The target is the IrrE N-terminal-like domain-containing protein from Monoglobus pectinilyticus.

Target sequence: MTAEDIYLKTKKLIRSSGSSDPFEIAKYLGIMVRTSSDFSKLCGIYTIILRKRVIILNNNLSREKKRIVLAHELGHDMLHRDLAENRTLQEFMLYDMTARPEYEANMFAADLLISDDEILELVNIYNYDVNQTANALDTDSNLVGIKIESMNHRGYKFKSDIQFKNNFL

Starting binder sequence: MTEKFRLLFRRLYRIRIRIDESDDEEERRRAERELRRMLREFARENGDDPDMKKLLELAEVDDDEDFIEVIDVIIEVLEEYLEEEEE

In silico complex, binder last:
């Protein structure tokens, strides 16, 4: 799946649901979203069981980290449903970029949570670096870095201070 | 098959109630171990059903002593499924 394909899926989802809030989107999609304080190492899971799509988030994560994990799991719902038909998808770390499905779900999350226009304004007009951009958006700098990588794969030419070992796109 | 999931729901719910009613920490931990053992046995008996495999995977997520909130999600999924099949 190309970076353009992932981007277009996020835009369609925002348009059809009327929201970029992953909790509102999950509700729109009819996905059961729950939290668990029992998780010690997991950030979240995505599974399809008895025809119900289920996401369980680690309740001990901060509010913003929960949003990011949920957006990532929505990426699995939109991009990797065939994988979820065969097994439960478990997320032990944020921003795993070493496997193609995780890389793609992270790109989906970045495109869902951060608009191209927000990056264009903060980086091109205000000359913010990745950390300044993340602070202005009240989000993680790794997510901003992934968003910039997504935009560069779609033809933008931003300087990136974050390098990923794998390029699946 | 709906009847095997109805049986599973009844067994999970019964053990879950025992956990809530127990004031004894040792009895609560014993009930939790019984719950995991029951899920493993049920999954083994129904091993061809992908939903049974996923229920087991979900119940064994992060193999720590506490998984009650995950079990509550499983019970909720089963309850909704069984309600839909009643219609």
């Amino acid at each position: 799946m190309t970076a353009e394909d992932i981007y277009l899926k996020t835009k369609k989802l925002i348009r059809s649901s009327g929201s970029s809030d992953p909790f509102e989107i999950a509700k729109y999609l009819g996905i059961m979203v729950r939290t668990s304080s029992d998780f010690s190492k997991l950030c979240g899971i995505y599974t399809i069981i008895l025809r119900k799509r289920v996401i369980i988030l680690n309740n001990n994560l901060s509010r913003e980290k929960k949003r990011i994990v949920l957006a990532h799991e929505l990426g699995h719902d939109m991009l990797h449903r065939d994988l979820a038909e065969n097994r439960t998808l478990q997320e032990f770390m944020l921003y795993d970029m070493t496997a193609r499905p995780e890389y793609e779900a992270n790109m989906f999350a970045a495109d869902l949570l951060i608009s191209d226009d927000e990056i264009l304004e903060l980086v091109n007009i205000y000359n913010y670096d990745v950390n300044q951009t993340a602070n202005a958006l009240d989000t993680d700098s790794n997510l901003v870095g992934i968003k910039i990588e997504s935009m560069n794969h779609r033809g933008y030419k931003f300087k990136s201070d974050i390098q990923f070992k794998n390029n699946f796109l | 098959m709906t009847e095997k999931f109805r049986l599973l729901f009844r067994r999970l719910y019964r053990i879950r109630i025992r956990i809530d009613e127990s004031d004894d920490e040792e009895e609560r931990r014993r009930a939790e171990r019984e719950l995991r053992r029951m899920l493993r046995e049920f999954a083994r008996e129904n091993g061809d059903d992908p939903d049974m495999k996923k229920l087991l995977e979900l119940a064994e997520v992060d193999d720590d002593e506490d998984f009650i909130e995950v079990i509550d999600v499983i019970i909720e999924v089963l309850e909704e499924y069984l309600e839909e099949e009643e219609e």

All structures and effects on binding reported here come from computation, not experiment.

## Step 1: F5I, E57S, D66H

By the model's reckoning, this variant binds more weakly than the starting design, which remains the incumbent. I5 still touches target L50, S57 keeps hydrogen bonds to target T88, and H66 rests against target D38. The cost may lie elsewhere, as binder D51 and K54 lose their hydrogen bonds to the backbone of target L50 and I48, respectively.

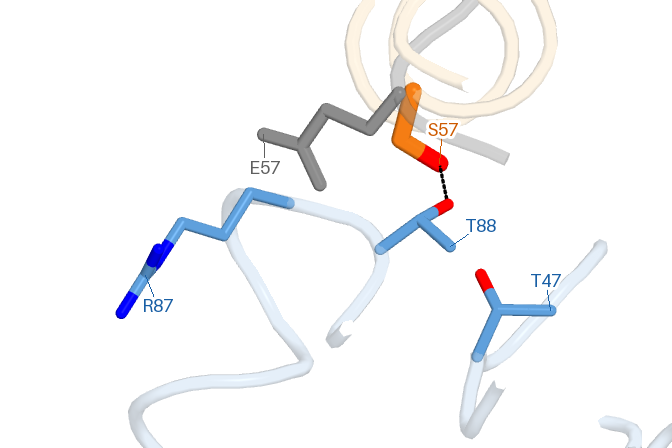
E57S near target R87 and T88, with the old side chain (gray) laid onto the new pose, the new one orange and target residues blue. These views use one predicted model apiece and draw its polar contacts as dashes; the text follows the consensus of the predictions, so the two can differ.

## Step 2: K54R, L78V, E84Q

Should these swaps be adopted, the target is expected to be held about equally tightly, so the incumbent stays. In helix 3, K54 hydrogen-bonds to the backbone of target I48, A84 and E85, whereas R54 bonds to that of target E85 and N86. Either cation can plausibly serve these carbonyls. V78 preserves contact with target L50, and Q84 gives up only a marginal contact.

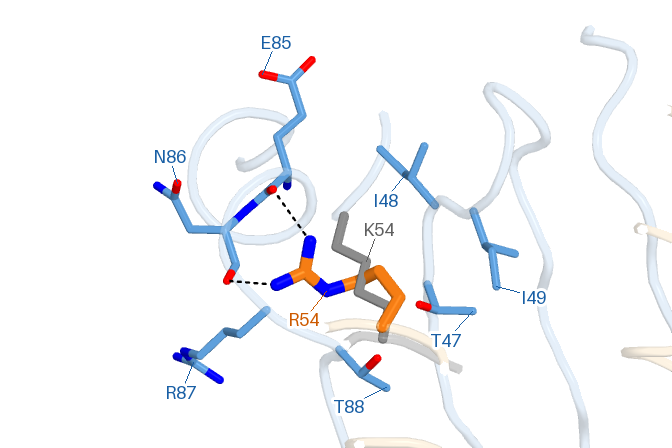
K54R beside target I49, E85, N86 and R87.

## Step 3: D66N, V77I

When this pair is modeled, the complex is stabilized, and the variant becomes the incumbent. In helix 4, I77 keeps valine's contacts with target M32 and I49 and reaches V54 in place of L50, perhaps filling this hydrophobic patch better. N66 sits closer against target D38 without aspartate's negative charge. Either swap could account for the gain.

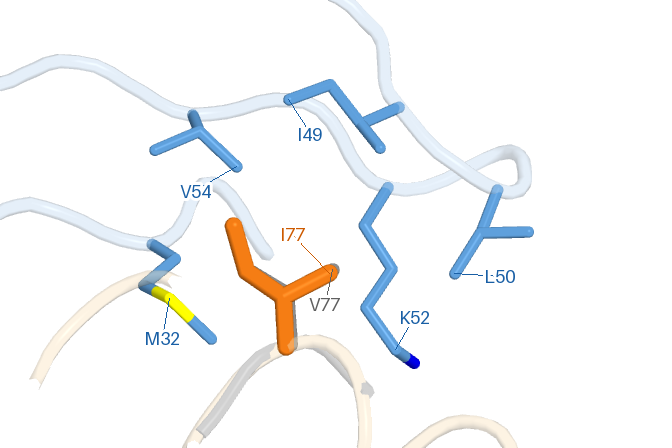
V77I among target M32, I49, L50 and V54.

## Step 4: N66E, E69F, V70L

Introducing these swaps raises predicted affinity, and all three are carried forward. E69 hydrogen-bonds to the target but holds a negative charge near target D38; F69 instead lies across target T35, S36, F39 and I56. L70 turns a glancing contact with target F39 into a steady one, and E66 moves from target D38 to F39. More nonpolar packing and less repulsion are plausible causes, although the pose also shifts.

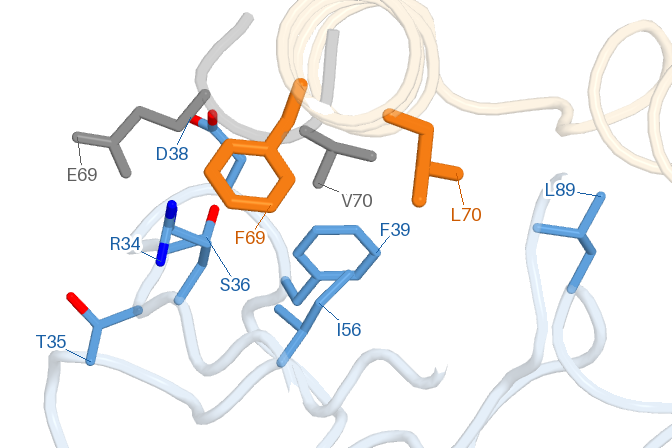
E69F and V70L beside target S36, D38, F39 and I56.

## Step 5: P50L, K53R, L55M

The model rates this variant a stronger binder, and it replaces the incumbent. Flexible M55 touches target I49 as well as L50, where leucine reaches only the latter. The binder's new L50 grazes target E85 and N86, while R53 makes no steady contact. Binder D51 and K54 recover backbone hydrogen bonds lost in step 4 but give up others. Helix 3 may be better seated, though no swap is isolated.

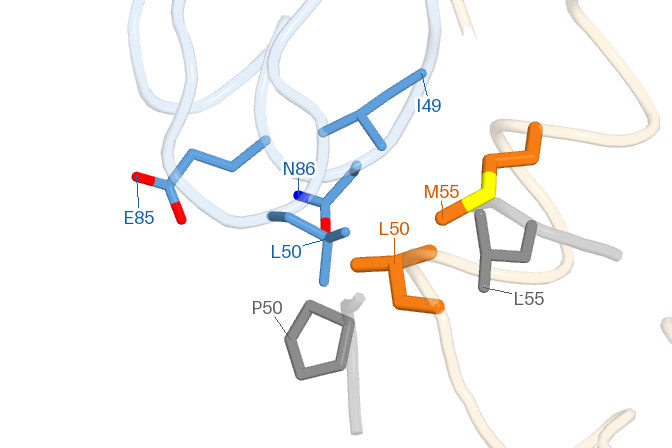
L55M and P50L with target I49, L50, E85 and N86.

## Step 6: D51Y, E76M, Y81V

With these swaps, the target is predicted to be held far more weakly, and the incumbent stays. The model cannot place the variant reliably, so its contacts are unknown. The swaps remove D51's hydrogen bond to the backbone of target L50, E76's salt bridge with target R34, and the Y81 ring that rests on target L50. Any of these losses could matter.

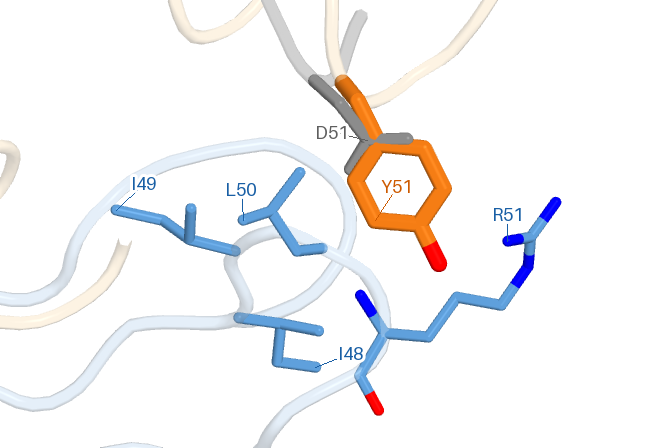
D51Y near target I49, L50 and R51.

## Step 7: M55F, L78Y, E84K

Modeling these swaps strongly destabilizes the complex, and none is kept. F55 touches target I49 but no longer L50, and Y78 has no steady contact. K84 replaces a salt bridge to target K52 with a like-charge approach. Binder L58 also loses target I45. Repulsion and poorly accommodated aromatic rings may both contribute.

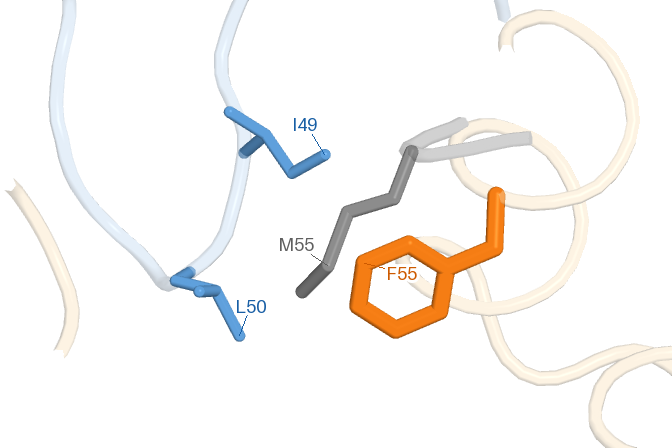
M55F beside target I49 and L50.

## Step 8: D62E, E65P

This pair lowers predicted affinity and is discarded. Loop position 62 makes no steady contact either way. P65 keeps contact with target D38 and removes a like charge, but binder D51 and K54 trade their bonds to the backbone of target L50, I48 and A84 for other polar contacts. Proline may alter the start of helix 4 and, indirectly, the seating of helix 3.

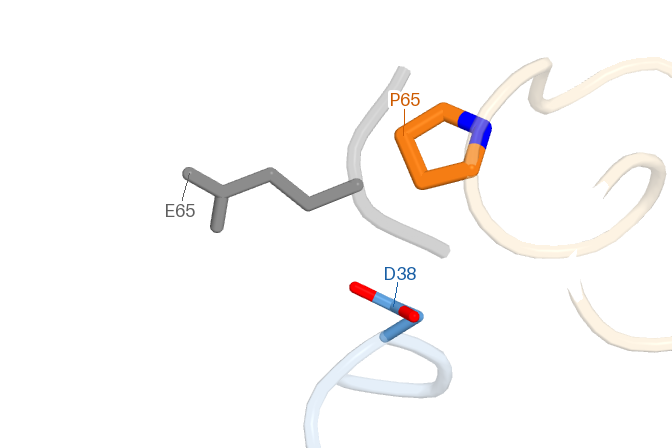
E65P next to target D38.

## Step 9: R29E, I71V, E86A

By the model's estimate, this variant binds about as well as the incumbent, which stands. None of the three binder positions touches the target steadily before or after, consistent with the unchanged outcome.

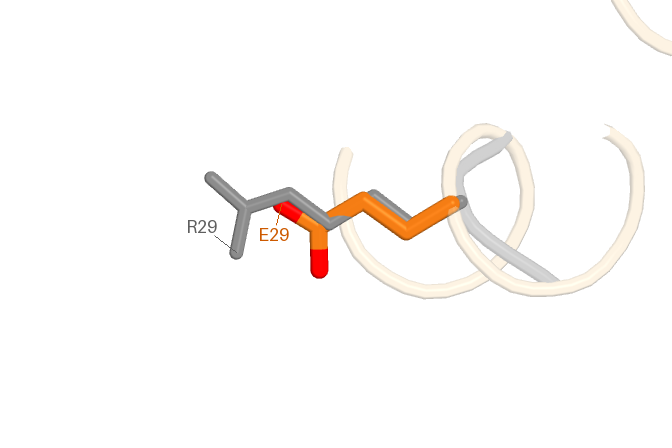
R29E, with no target residue close enough to draw.

## Step 10: M1S, R18K, D64P

Were these swaps adopted, the predicted hold on the target would be much the same, so the incumbent remains. Old and new side chains alike lack steady target contacts, and proline appears tolerated at binder position 64.

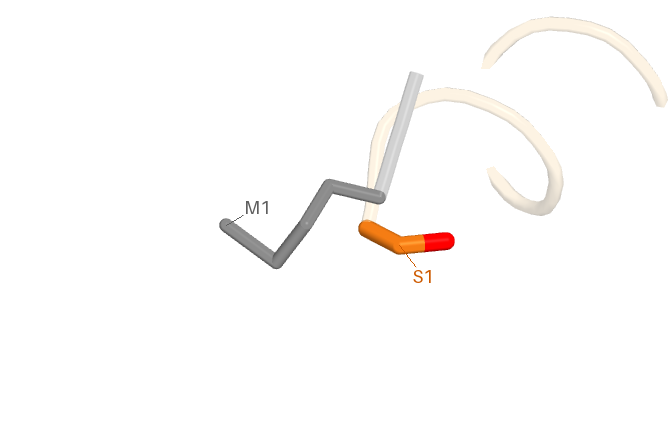
M1S, with no target residue within drawing range.

## Step 11: E65D, E80N, E84Q

The modeled complex is essentially unaffected by these swaps, which are not retained. D65 remains a like charge against target D38, and N80 only brushes target M32. Q84 forfeits the salt bridge with target K52, suggesting that this pairing contributes little.

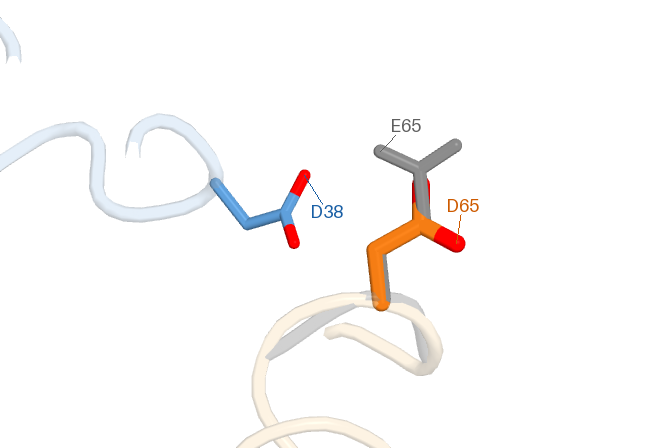
E65D next to target D38.

## Step 12: G47P, E65P

Introducing both prolines sharply lowers predicted affinity, and the incumbent stays. P65 again touches target D38, and binder D51 and K54 change partners as in step 8. Position 47 makes no steady contact, so contacts do not explain the larger loss. The binder loop may need a conformation open to glycine but not proline.

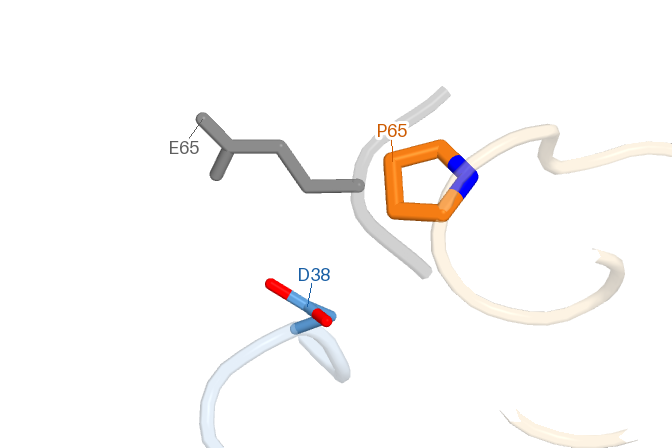
E65P beside target D38.

## Step 13: D23S, E65P

The model judges this variant a weaker binder, and it is set aside. Loop position 23 has no steady target contact in either form, while P65 rests on target D38. The same rearrangement of binder D51 and K54 recurs, implicating the shared E65P, although it is never tested alone.

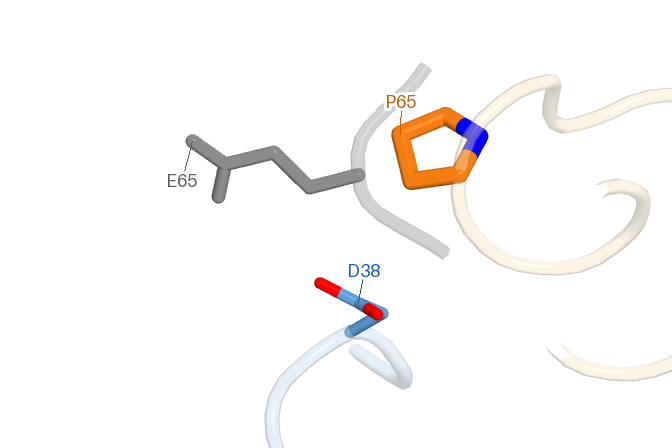
E65P and neighboring target D38.

## Step 14: T2V, E65G, E80L

With these swaps in place, the target is expected to be held about as tightly, and the incumbent is unchanged. Position 2 stays off the interface, and L80, like glutamate, only skims target M32 and K52. G65 gives up most contact with target D38. This suggests that the earlier losses reflect proline's constraints rather than the removal of glutamate.

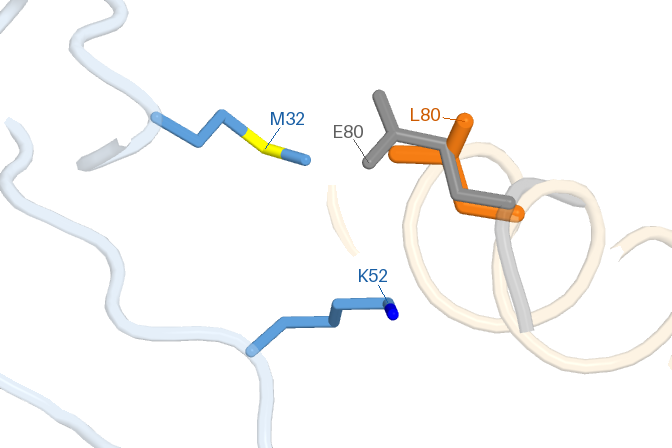
E80L near target M32 and K52.

## Step 15: F5W, D63N, L70M

In the model, these swaps leave the complex about as stable, so they are not adopted. W5 keeps contact with target L50, and position 63 remains marginal to target D38. M70 adds target I56 to its contact with F39, but binder F69 loses F39. Nonpolar packing seems redistributed rather than increased.

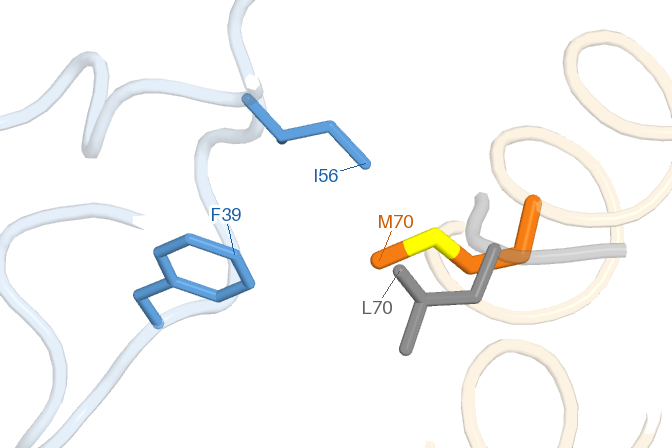
L70M against target F39 and I56.

## Step 16: K54M, F69L, E84D

Introducing these swaps greatly lowers predicted affinity, and the incumbent holds. M54 still touches target I49 but cannot donate lysine's hydrogen bonds to the backbone of target I48, A84 and E85. Smaller L69 loses target R34 and T35, D84 loses the salt bridge with target K52, and the pose shifts. Since that bridge appears dispensable in step 11, positions 54 and 69 are the likelier causes.

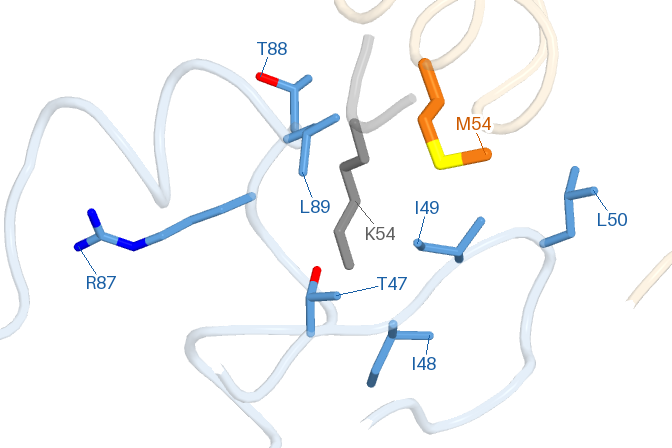
K54M near target I48, I49 and R87.

## What the predictions favor

The best design is the step 5 variant, with a confidently modeled interface and far stronger predicted binding than the start. It carries P50L, K53R, L55M, D66E, E69F, V70L and V77I.

Final binder sequence: MTEKFRLLFRRLYRIRIRIDESDDEEERRRAERELRRMLREFARENGDDLDMRKMLELAEVDDDEEFIFLIDVIIEILEEYLEEEEE

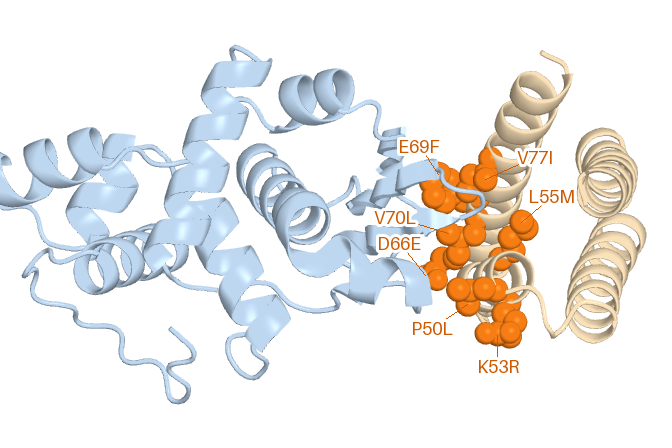
The final complex, with the target pale blue, the binder pale orange and side chains that differ from the start as orange spheres.

The predictions favor nonpolar packing from two binder helices, though swaps were only tested in groups. Helix 4 does best with an aromatic ring at 69 and leucine or methionine at 70, covering target F39 and I56, and isoleucine at 77 against target M32, I49 and V54. In helix 3, flexible M55 spans target I49 and L50, and L58 meets target I45. Binder F5 and Y81 also cover target L50.

The favored polar contacts are a cation at binder 54 and aspartate at 51, both bonding to the target backbone, and binder E76 paired with target R34. Binder positions 80 and 84 tolerate neutral side chains.

The model disfavors proline at binder 65 and probably 47. It also argues for caution with lysine at 84, aromatic rings at 55 and 78, a nonpolar residue at 54, a smaller one at 69, and replacing D51, E76 and Y81 together.